Substitutions in an antibody Fv modelled against a phage coil-containing protein

Target, a coil-containing protein from unclassified Caudoviricetes: MKDLLLVVRPDGEEIRVNLNDTYPNCSFRLVSEAKQKKPRHLDEFIVEHLAFEPQGRVHGDMLIRAFKRAHHTSLSDRDISIALSTALRLRGADKSVVSIKGIKLQGYKGVRLL

Starting Fv: VH: QVQLKQSDAELVKPGASVKISCKASGYTFNNPLMHWVKQKPEQGLDWIGYINIYRGNTKYNEKFKDKVTLTADKSSSTASMHLNSLTSEDSAVYFCKRYYNLREYWGQGTTLTVSS VL: DILMTQSHKFMSTSVGDRVSITCKASQDIDDDLAWYQQKPGRSPKVLIYSASKRNTGVPDRFTGSGSGTDFTLTISNVQSEDLTDYFCQQDYDDPTTFGVGTKLELK

Co-folded model of the target and the binder:
Amino acid sequence: MKDLLLVVRPDGEEIRVNLNDTYPNCSFRLVSEAKQKKPRHLDEFIVEHLAFEPQGRVHGDMLIRAFKRAHHTSLSDRDISIALSTALRLRGADKSVVSIKGIKLQGYKGVRLL
Amino acid sequence: QVQLKQSDAELVKPGASVKISCKASGYTFNNPLMHWVKQKPEQGLDWIGYINIYRGNTKYNEKFKDKVTLTADKSSSTASMHLNSLTSEDSAVYFCKRYYNLREYWGQGTTLTVSS
Amino acid sequence: DILMTQSHKFMSTSVGDRVSITCKASQDIDDDLAWYQQKPGRSPKVLIYSASKRNTGVPDRFTGSGSGTDFTLTISNVQSEDLTDYFCQQDYDDPTTFGVGTKLELK
Repeated sequence: MKDLLLVVRPDGEEIRVNLNDTYPNCSFRLVSEAKQKKPRHLDEFIVEHLAFEPQGRVHGDMLIRAFKRAHHTSLSDRDISIALSTALRLRGADKSVVSIKGIKLQGYKGVRLL
Repeated sequence: QVQLKQSDAELVKPGASVKISCKASGYTFNNPLMHWVKQKPEQGLDWIGYINIYRGNTKYNEKFKDKVTLTADKSSSTASMHLNSLTSEDSAVYFCKRYYNLREYWGQGTTLTVSS
Repeated sequence: DILMTQSHKFMSTSVGDRVSITCKASQDIDDDLAWYQQKPGRSPKVLIYSASKRNTGVPDRFTGSGSGTDFTLTISNVQSEDLTDYFCQQDYDDPTTFGVGTKLELK
């Protein structure tokens, strides 16, 4: 059985997401926002600014700056970092020290910034 | 199930233009990029560039930026590569490629023959 | 652009043998290297990414090793279907670039 999510963008475009492909071996249920706070626009940011690919690399600081530039948020860097870590790990990226052009910093493998 | 279907082989004359298309089945928000790759006979692969299917923005390998224009049509889930001012050096097999859930998918390739 | 060099355009082997195909980068690319297989008339298929990580569904007789500038694809217990083209790709810096390939053929 496939669990499909229909995402409707502000311009009316519809995107169909197979939840089992995105989150393999998981069960799905709706939860109240009161249990966990997530930054607004996080899913939009991921769709528009990130690409998940096996050799992708990105530094965590670059992600935080890119999110803040795209959405002009008042969230702290720590709040953004926690939400990104959770969302990226669920999508198959691994947190690690990554080398980008010789610079080794904490970041993620399996995803890159566009 | 992800599939990339490319347009049929083309035989064209020097100086002409051609459009090669790649139709994707299924959308994914995890990787919006459609990549294009050139393969000449008995030679290696050249990465041409990509287009973001959702935003329409592009990135080109510098060696192709004056030869190639990438476009996308969201309504038909089709990306297109436009090649201008064709010469025999453009004769090659052209592939589209994309990622879905960290897996790599390729079109079947489109052979372009530029012959006088 | 980063040049990827495969010093042997052709290599001869026999079914059941062990063969190693090499790739050298013109600069340090850490482990940001992939290995591809391509059969005649077919599209490329990624075997190894990040220098040593086997892609899903790829037989364990394919192993990748190396980092920095020198990389190796080793095929143990060569099968008849393995007698085809192999090439490397760096994705360390733009533009991504490919080796010209090594054709593995029957001795």

The site runs from helical V47 and E48 through strand residues A51 and F52 into a loop bearing E53, P54, Q55 and R57. G92, S99, K101, G102, G110 and L114 also contribute. Binder residues are marked HC (heavy chain) or LC (light chain) and numbered sequentially along each chain; unmarked residues are the target's. Structures and binding outcomes alike come from prediction, not measurement. Each round modifies the baseline, the best design so far.

Round 1. HC N30P replaces a CDR-H1 residue that rests against F52 and shares a backbone hydrogen bond with it. The predicted consequence for complex formation is a loss. The variant cannot be placed reliably; proline, rigid and lacking an amide hydrogen, may disrupt the backbone pairing.

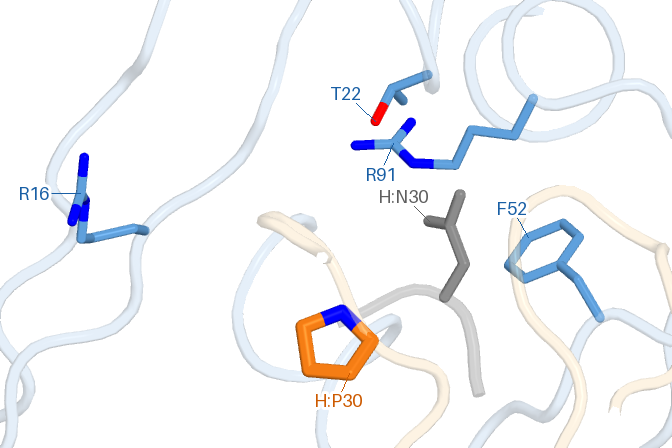
HC N30P overlaid on the earlier pose near F52 and R91, with the old side chain gray, the new one orange and target residues blue. Dashes in these pictures mark polar contacts in a single prediction; the text counts only contacts that most of the models share.

Round 2. HC Y27Q and HC F29V replace CDR-H1 aromatics with no lasting target contact, while HC Y54W enlarges a CDR-H2 ring touching V47. Predicted binding is weaker than the baseline's. No dependable pose emerges, so lost loop support and added bulk remain only possible causes.

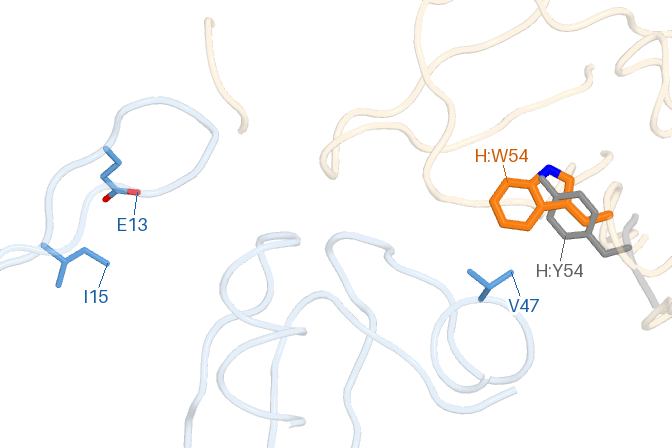
HC Y54W with E13, I15 and V47.

Round 3. HC F29Y alters a residue without steady contact, HC L102I a CDR-H3 leucine lying against F52, E53, G92 and G110, and LC Y49E a framework tyrosine covering P54 and Q55. The variant is expected to bind less strongly. Its placement is uncertain, and no single substitution can be blamed.

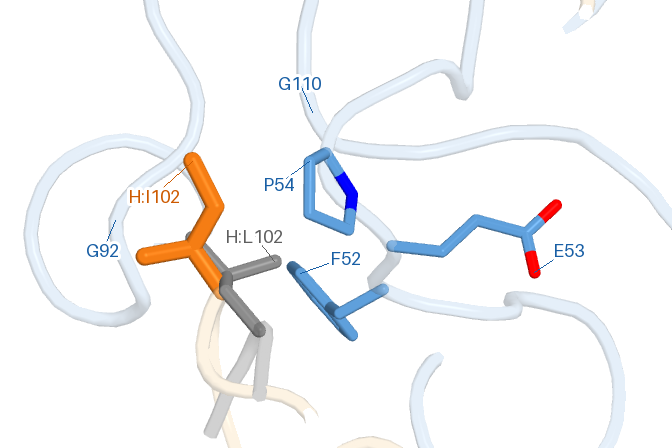
HC L102I with F52, E53, P54, G92 and G110.

Round 4. HC Y100R puts a charge at a CDR-H3 position that makes no consistent contact. The variant is predicted to associate about as readily as the baseline and is not kept. Its pose is unresolved, leaving the arginine's role unknown.

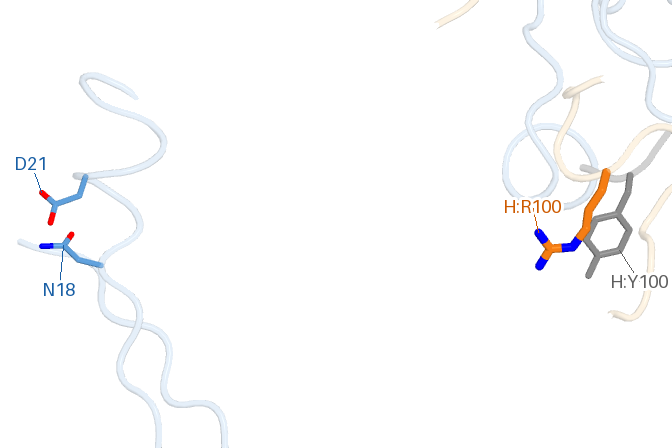
HC Y100R with N18 and D21.

Round 5. HC L102V shortens the leucine beside F52 and G92, and LC S50P replaces a CDR-L2 residue whose backbone hydrogen-bonds to Q55. The computed result is a loss of binding. The model settles on no pose; reduced packing or a constrained backbone could be responsible.

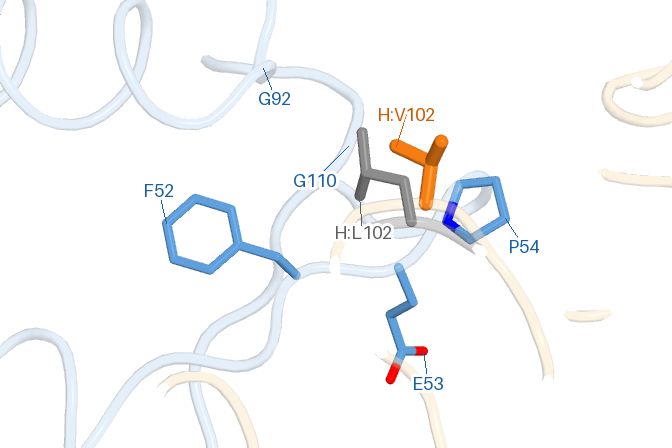
HC L102V overlaid on the earlier pose, with F52, E53, P54, G92 and G110.

Round 6. LC D91A removes a CDR-L3 carboxylate close to E53. Predicted binding is stronger, and the variant becomes the baseline. The alanine nestles against Q55, and HC R55 gains a hydrogen bond to the E48 backbone. Relief of repulsion between two acids is the likely reason.

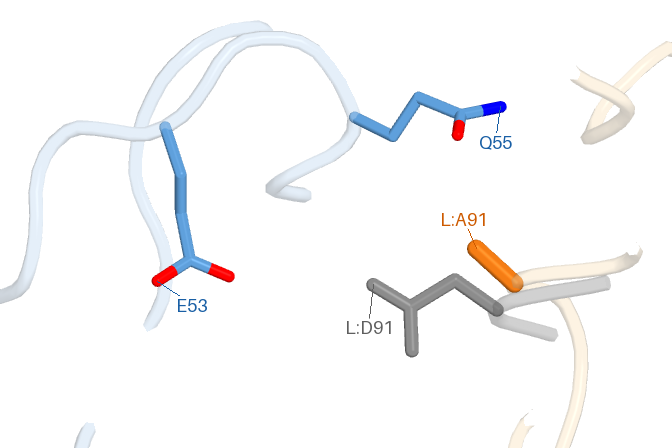
LC D91A with E53 and Q55.

Round 7. HC L33S replaces a CDR-H1 leucine touching L114. The variant is modelled as binding less strongly. The serine and HC H35 hydrogen-bond to E53, and HC Y50 reaches L114. HC N31 loses its bond to E53, while HC N52 replaces HC R55 at the E48 backbone. The new contacts apparently fail to repay the loss of leucine's nonpolar surface.

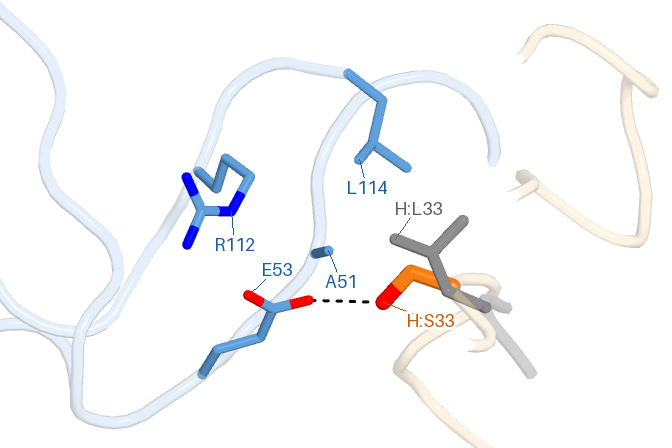
HC L33S with A51, E53, R112 and L114.

Round 8. HC N31D changes a residue touching A51 and hydrogen-bonded to E53 and the F52 backbone. HC R55T replaces the arginine bonded to the E48 backbone, and LC D30E lengthens a CDR-L1 acid bonded to S99. The predicted effect is a gain, and all three are carried forward. HC D31 keeps the F52 bond and leans on that residue, despite now facing the like charge of E53. HC T55 rests on E48, and LC E30 adds a bond to the G102 backbone. Elsewhere, HC H35, HC Y50 and HC N52 engage E53, L114 and the V47 backbone, respectively, while salt bridges from LC D31 to K109 and LC D32 to R57 disappear. Glutamate's reach may help, but the contributions cannot be separated.

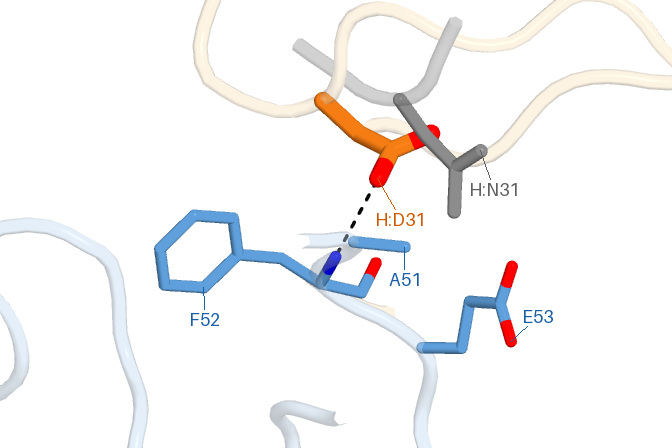
HC N31D with A51, F52 and E53.

Round 9. HC L102T and LC Y49L alter the leucine against F52, E53, G92 and G110 and the tyrosine over P54 and Q55. Predicted binding falls below the baseline's. Both positions keep their partners, and the threonine adds P54, but LC D32 loses a hydrogen bond to Q55. The smaller side chains may cover these surfaces less well.

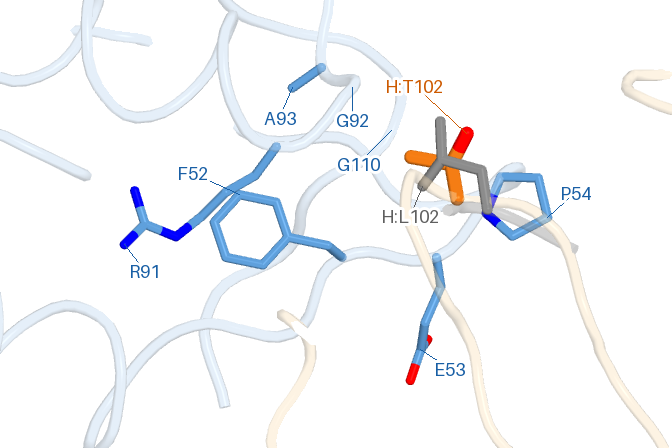
HC L102T with F52, E53, P54, G92 and G110.

Round 10. HC D31E lengthens the acid at F52, HC Y50E replaces the ring on L114, and LC S50G trims the residue whose backbone bonds to Q55. The variant is expected to bind about as strongly as the baseline, which stays. Both backbone bonds survive, and HC E31 adds contact with A51. HC E50 trades L114 for a salt bridge to R112, but HC K59 now lies near that positive charge, and LC D32 loses its Q55 bond. Gains and costs may cancel.

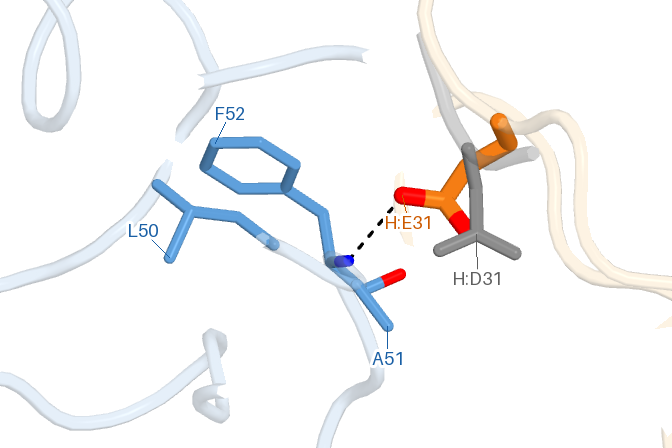
HC D31E with L50, A51 and F52, the old binder overlaid on the new pose.

Round 11. HC L102T alone replaces the leucine against F52, E53, G92 and G110. The variant is predicted to associate far less readily. Threonine keeps those neighbours and adds P54, so the contacts do not explain the drop. A shorter, polar, β-branched side chain probably fills this space poorly.

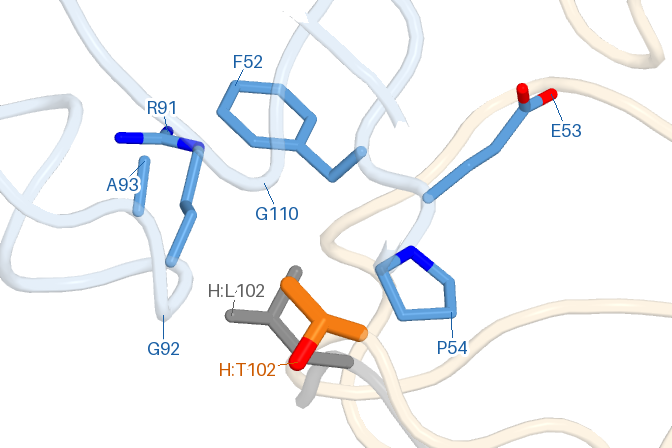
HC L102T with F52, E53, P54, G92 and G110, the old binder overlaid on the new pose.

Round 12. LC D32L replaces a CDR-L1 acid hydrogen-bonded to Q55, and LC L33V shortens a neighbour that only grazes Q55. The computed outcome is a gain, and the pair enters the baseline. LC L32 lies against R57, LC V33 remains peripheral, and LC A91 regains contact with Q55. Leucine may suit the aliphatic stretch of the arginine, although neither substitution is tested alone.

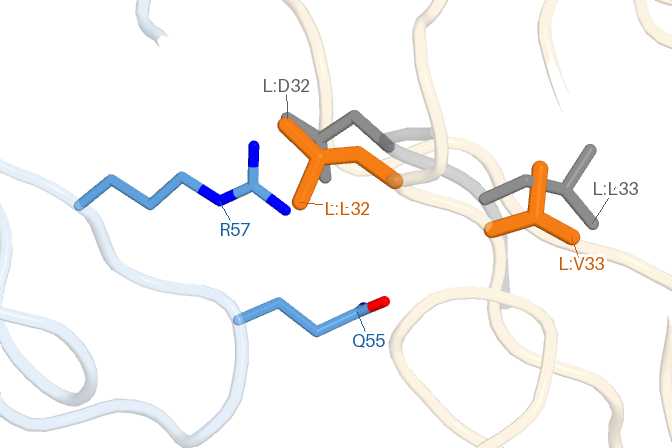
LC D32L and LC L33V with Q55 and R57.

Round 13. HC I53L swaps isomers at a CDR-H2 position without persistent target contact. Predicted binding is on par with the baseline's, and the substitution is dropped. Leucine likewise stays clear of the target, which probably explains the tie.

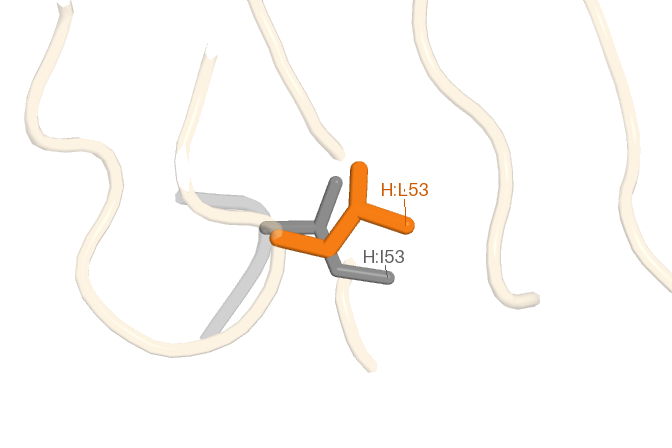
HC I53L, with no target residue close enough to draw.

Round 14. HC N30Y enlarges a residue now only brushing F52 and R91, and HC Y54I replaces the ring on V47. LC E30R reverses a charge that pairs with R57 and hydrogen-bonds to S99 and the G102 backbone. The variant is expected to bind far less strongly. HC Y30 reaches T22, Y23 and R91, and HC I54 keeps V47, but LC R30 forfeits those polar bonds. HC D31 and HC L33 also lose packing against F52 and A51, respectively. A positive charge near R57 and K101 is a plausible but unisolated cause.

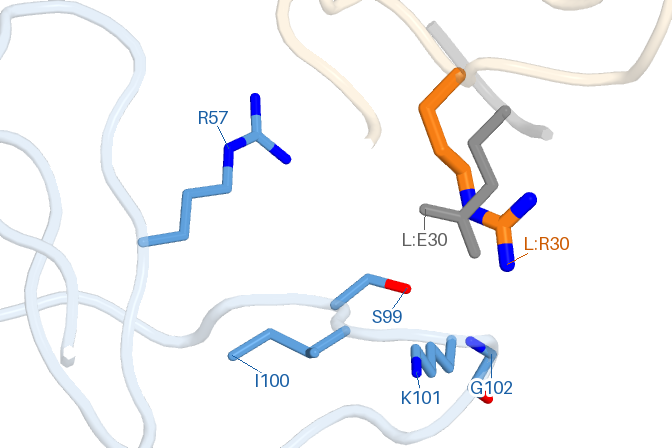
LC E30R with R57, S99, K101 and G102.

Round 15. HC D31N, LC E30D and LC A91D restore starting residues at positions contacting F52, the R57/S99/G102 patch and Q55, respectively. The variant is predicted to associate less readily. HC N31 keeps only its F52 backbone bond, and LC D30 loses its salt bridge and hydrogen bonds. LC D91 bonds to Q55 but again sits near E53. Shorter reach and renewed repulsion probably both contribute.

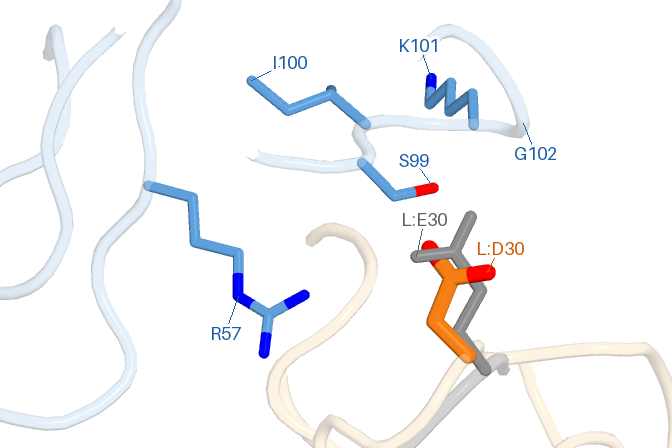
LC E30D with R57, S99, K101 and G102.

Round 16. HC L102I shifts the branch point of the leucine beside F52 and G92, and LC A34G trims a residue marginally touching Q55. The predicted consequence is a loss. Isoleucine keeps the leucine's partners and adds P54, and LC V33 gains a backbone bond to Q55. These contacts do not account for the result; side-chain shape or glycine's flexibility might.

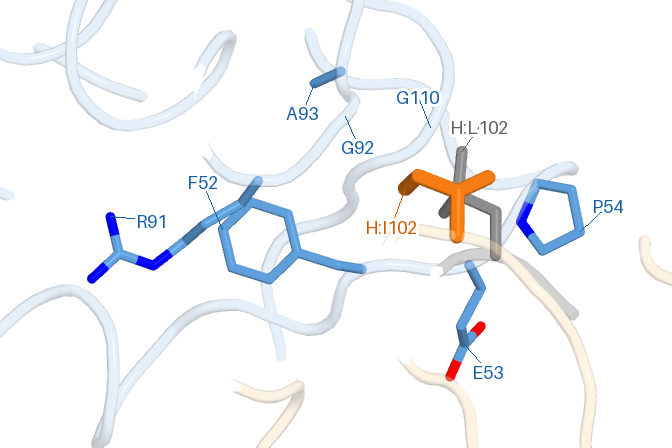
HC L102I with F52, E53, P54, G92 and G110.

Round 17. HC L102V shortens the same leucine, LC E30D shortens the acid paired with R57, and LC Y92R replaces a CDR-L3 ring lying along K101. Modelled binding is weaker than the baseline's. Valine retains the leucine's neighbours and adds P54, but LC D30 merely skims K101, LC R92 holds no contact, and LC D93 loses its salt bridge to K101. Loosening around that lysine is one likely contributor.

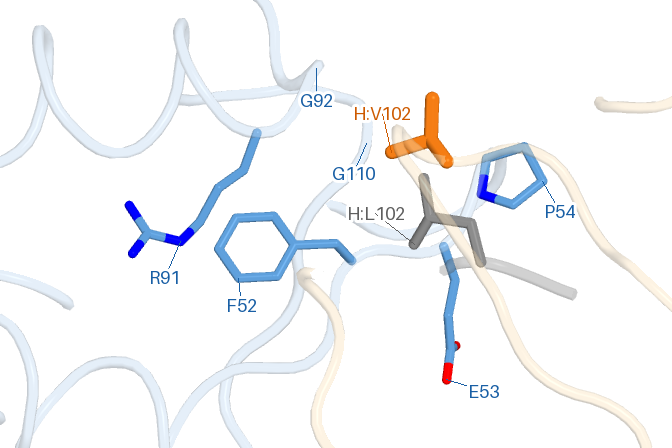
HC L102V with F52, E53, P54, G92 and G110.

The best design is the round 12 baseline: VH: QVQLKQSDAELVKPGASVKISCKASGYTFNDPLMHWVKQKPEQGLDWIGYINIYTGNTKYNEKFKDKVTLTADKSSSTASMHLNSLTSEDSAVYFCKRYYNLREYWGQGTTLTVSS VL: DILMTQSHKFMSTSVGDRVSITCKASQDIEDLVAWYQQKPGRSPKVLIYSASKRNTGVPDRFTGSGSGTDFTLTISNVQSEDLTDYFCQQAYDDPTTFGVGTKLELK

It carries HC N31D, HC R55T, LC D30E, LC D32L, LC L33V and LC D91A. Its interface is confidently modelled, and its predicted binding is far stronger than the starting Fv's.

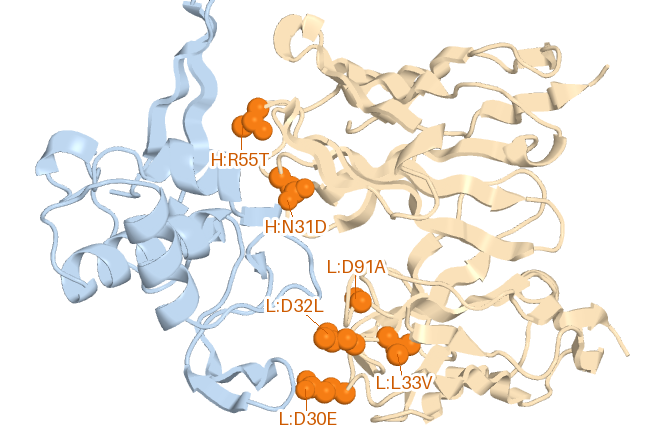
The final complex, with the target pale blue, the binder pale orange and side chains differing from the start as orange spheres.

The predictions favor nonpolar packing around the target's A51–Q55 segment, with acids directed toward R57 and K101. Leucine is preferred at HC 102, against F52, E53, G92 and G110: every variant with threonine, valine or isoleucine fares worse, though only threonine is tested alone. HC 33 favors leucine over serine beside A51 and L114, and LC 91 favors small, neutral alanine over an acid near E53.

With support only from combined substitutions, the predictions also favor glutamate at LC 30, reaching R57, S99 and G102, and leucine at LC 32 against R57. The best design retains backbone bonds from HC 31 to F52 and LC 50 to Q55, tyrosines at HC 54, HC 99, LC 49 and LC 92, and the LC D93 salt bridge to K101. Proline at HC 30 is disfavored, and positive charges at LC 30 or LC 92 appear only in variants predicted to bind more weakly.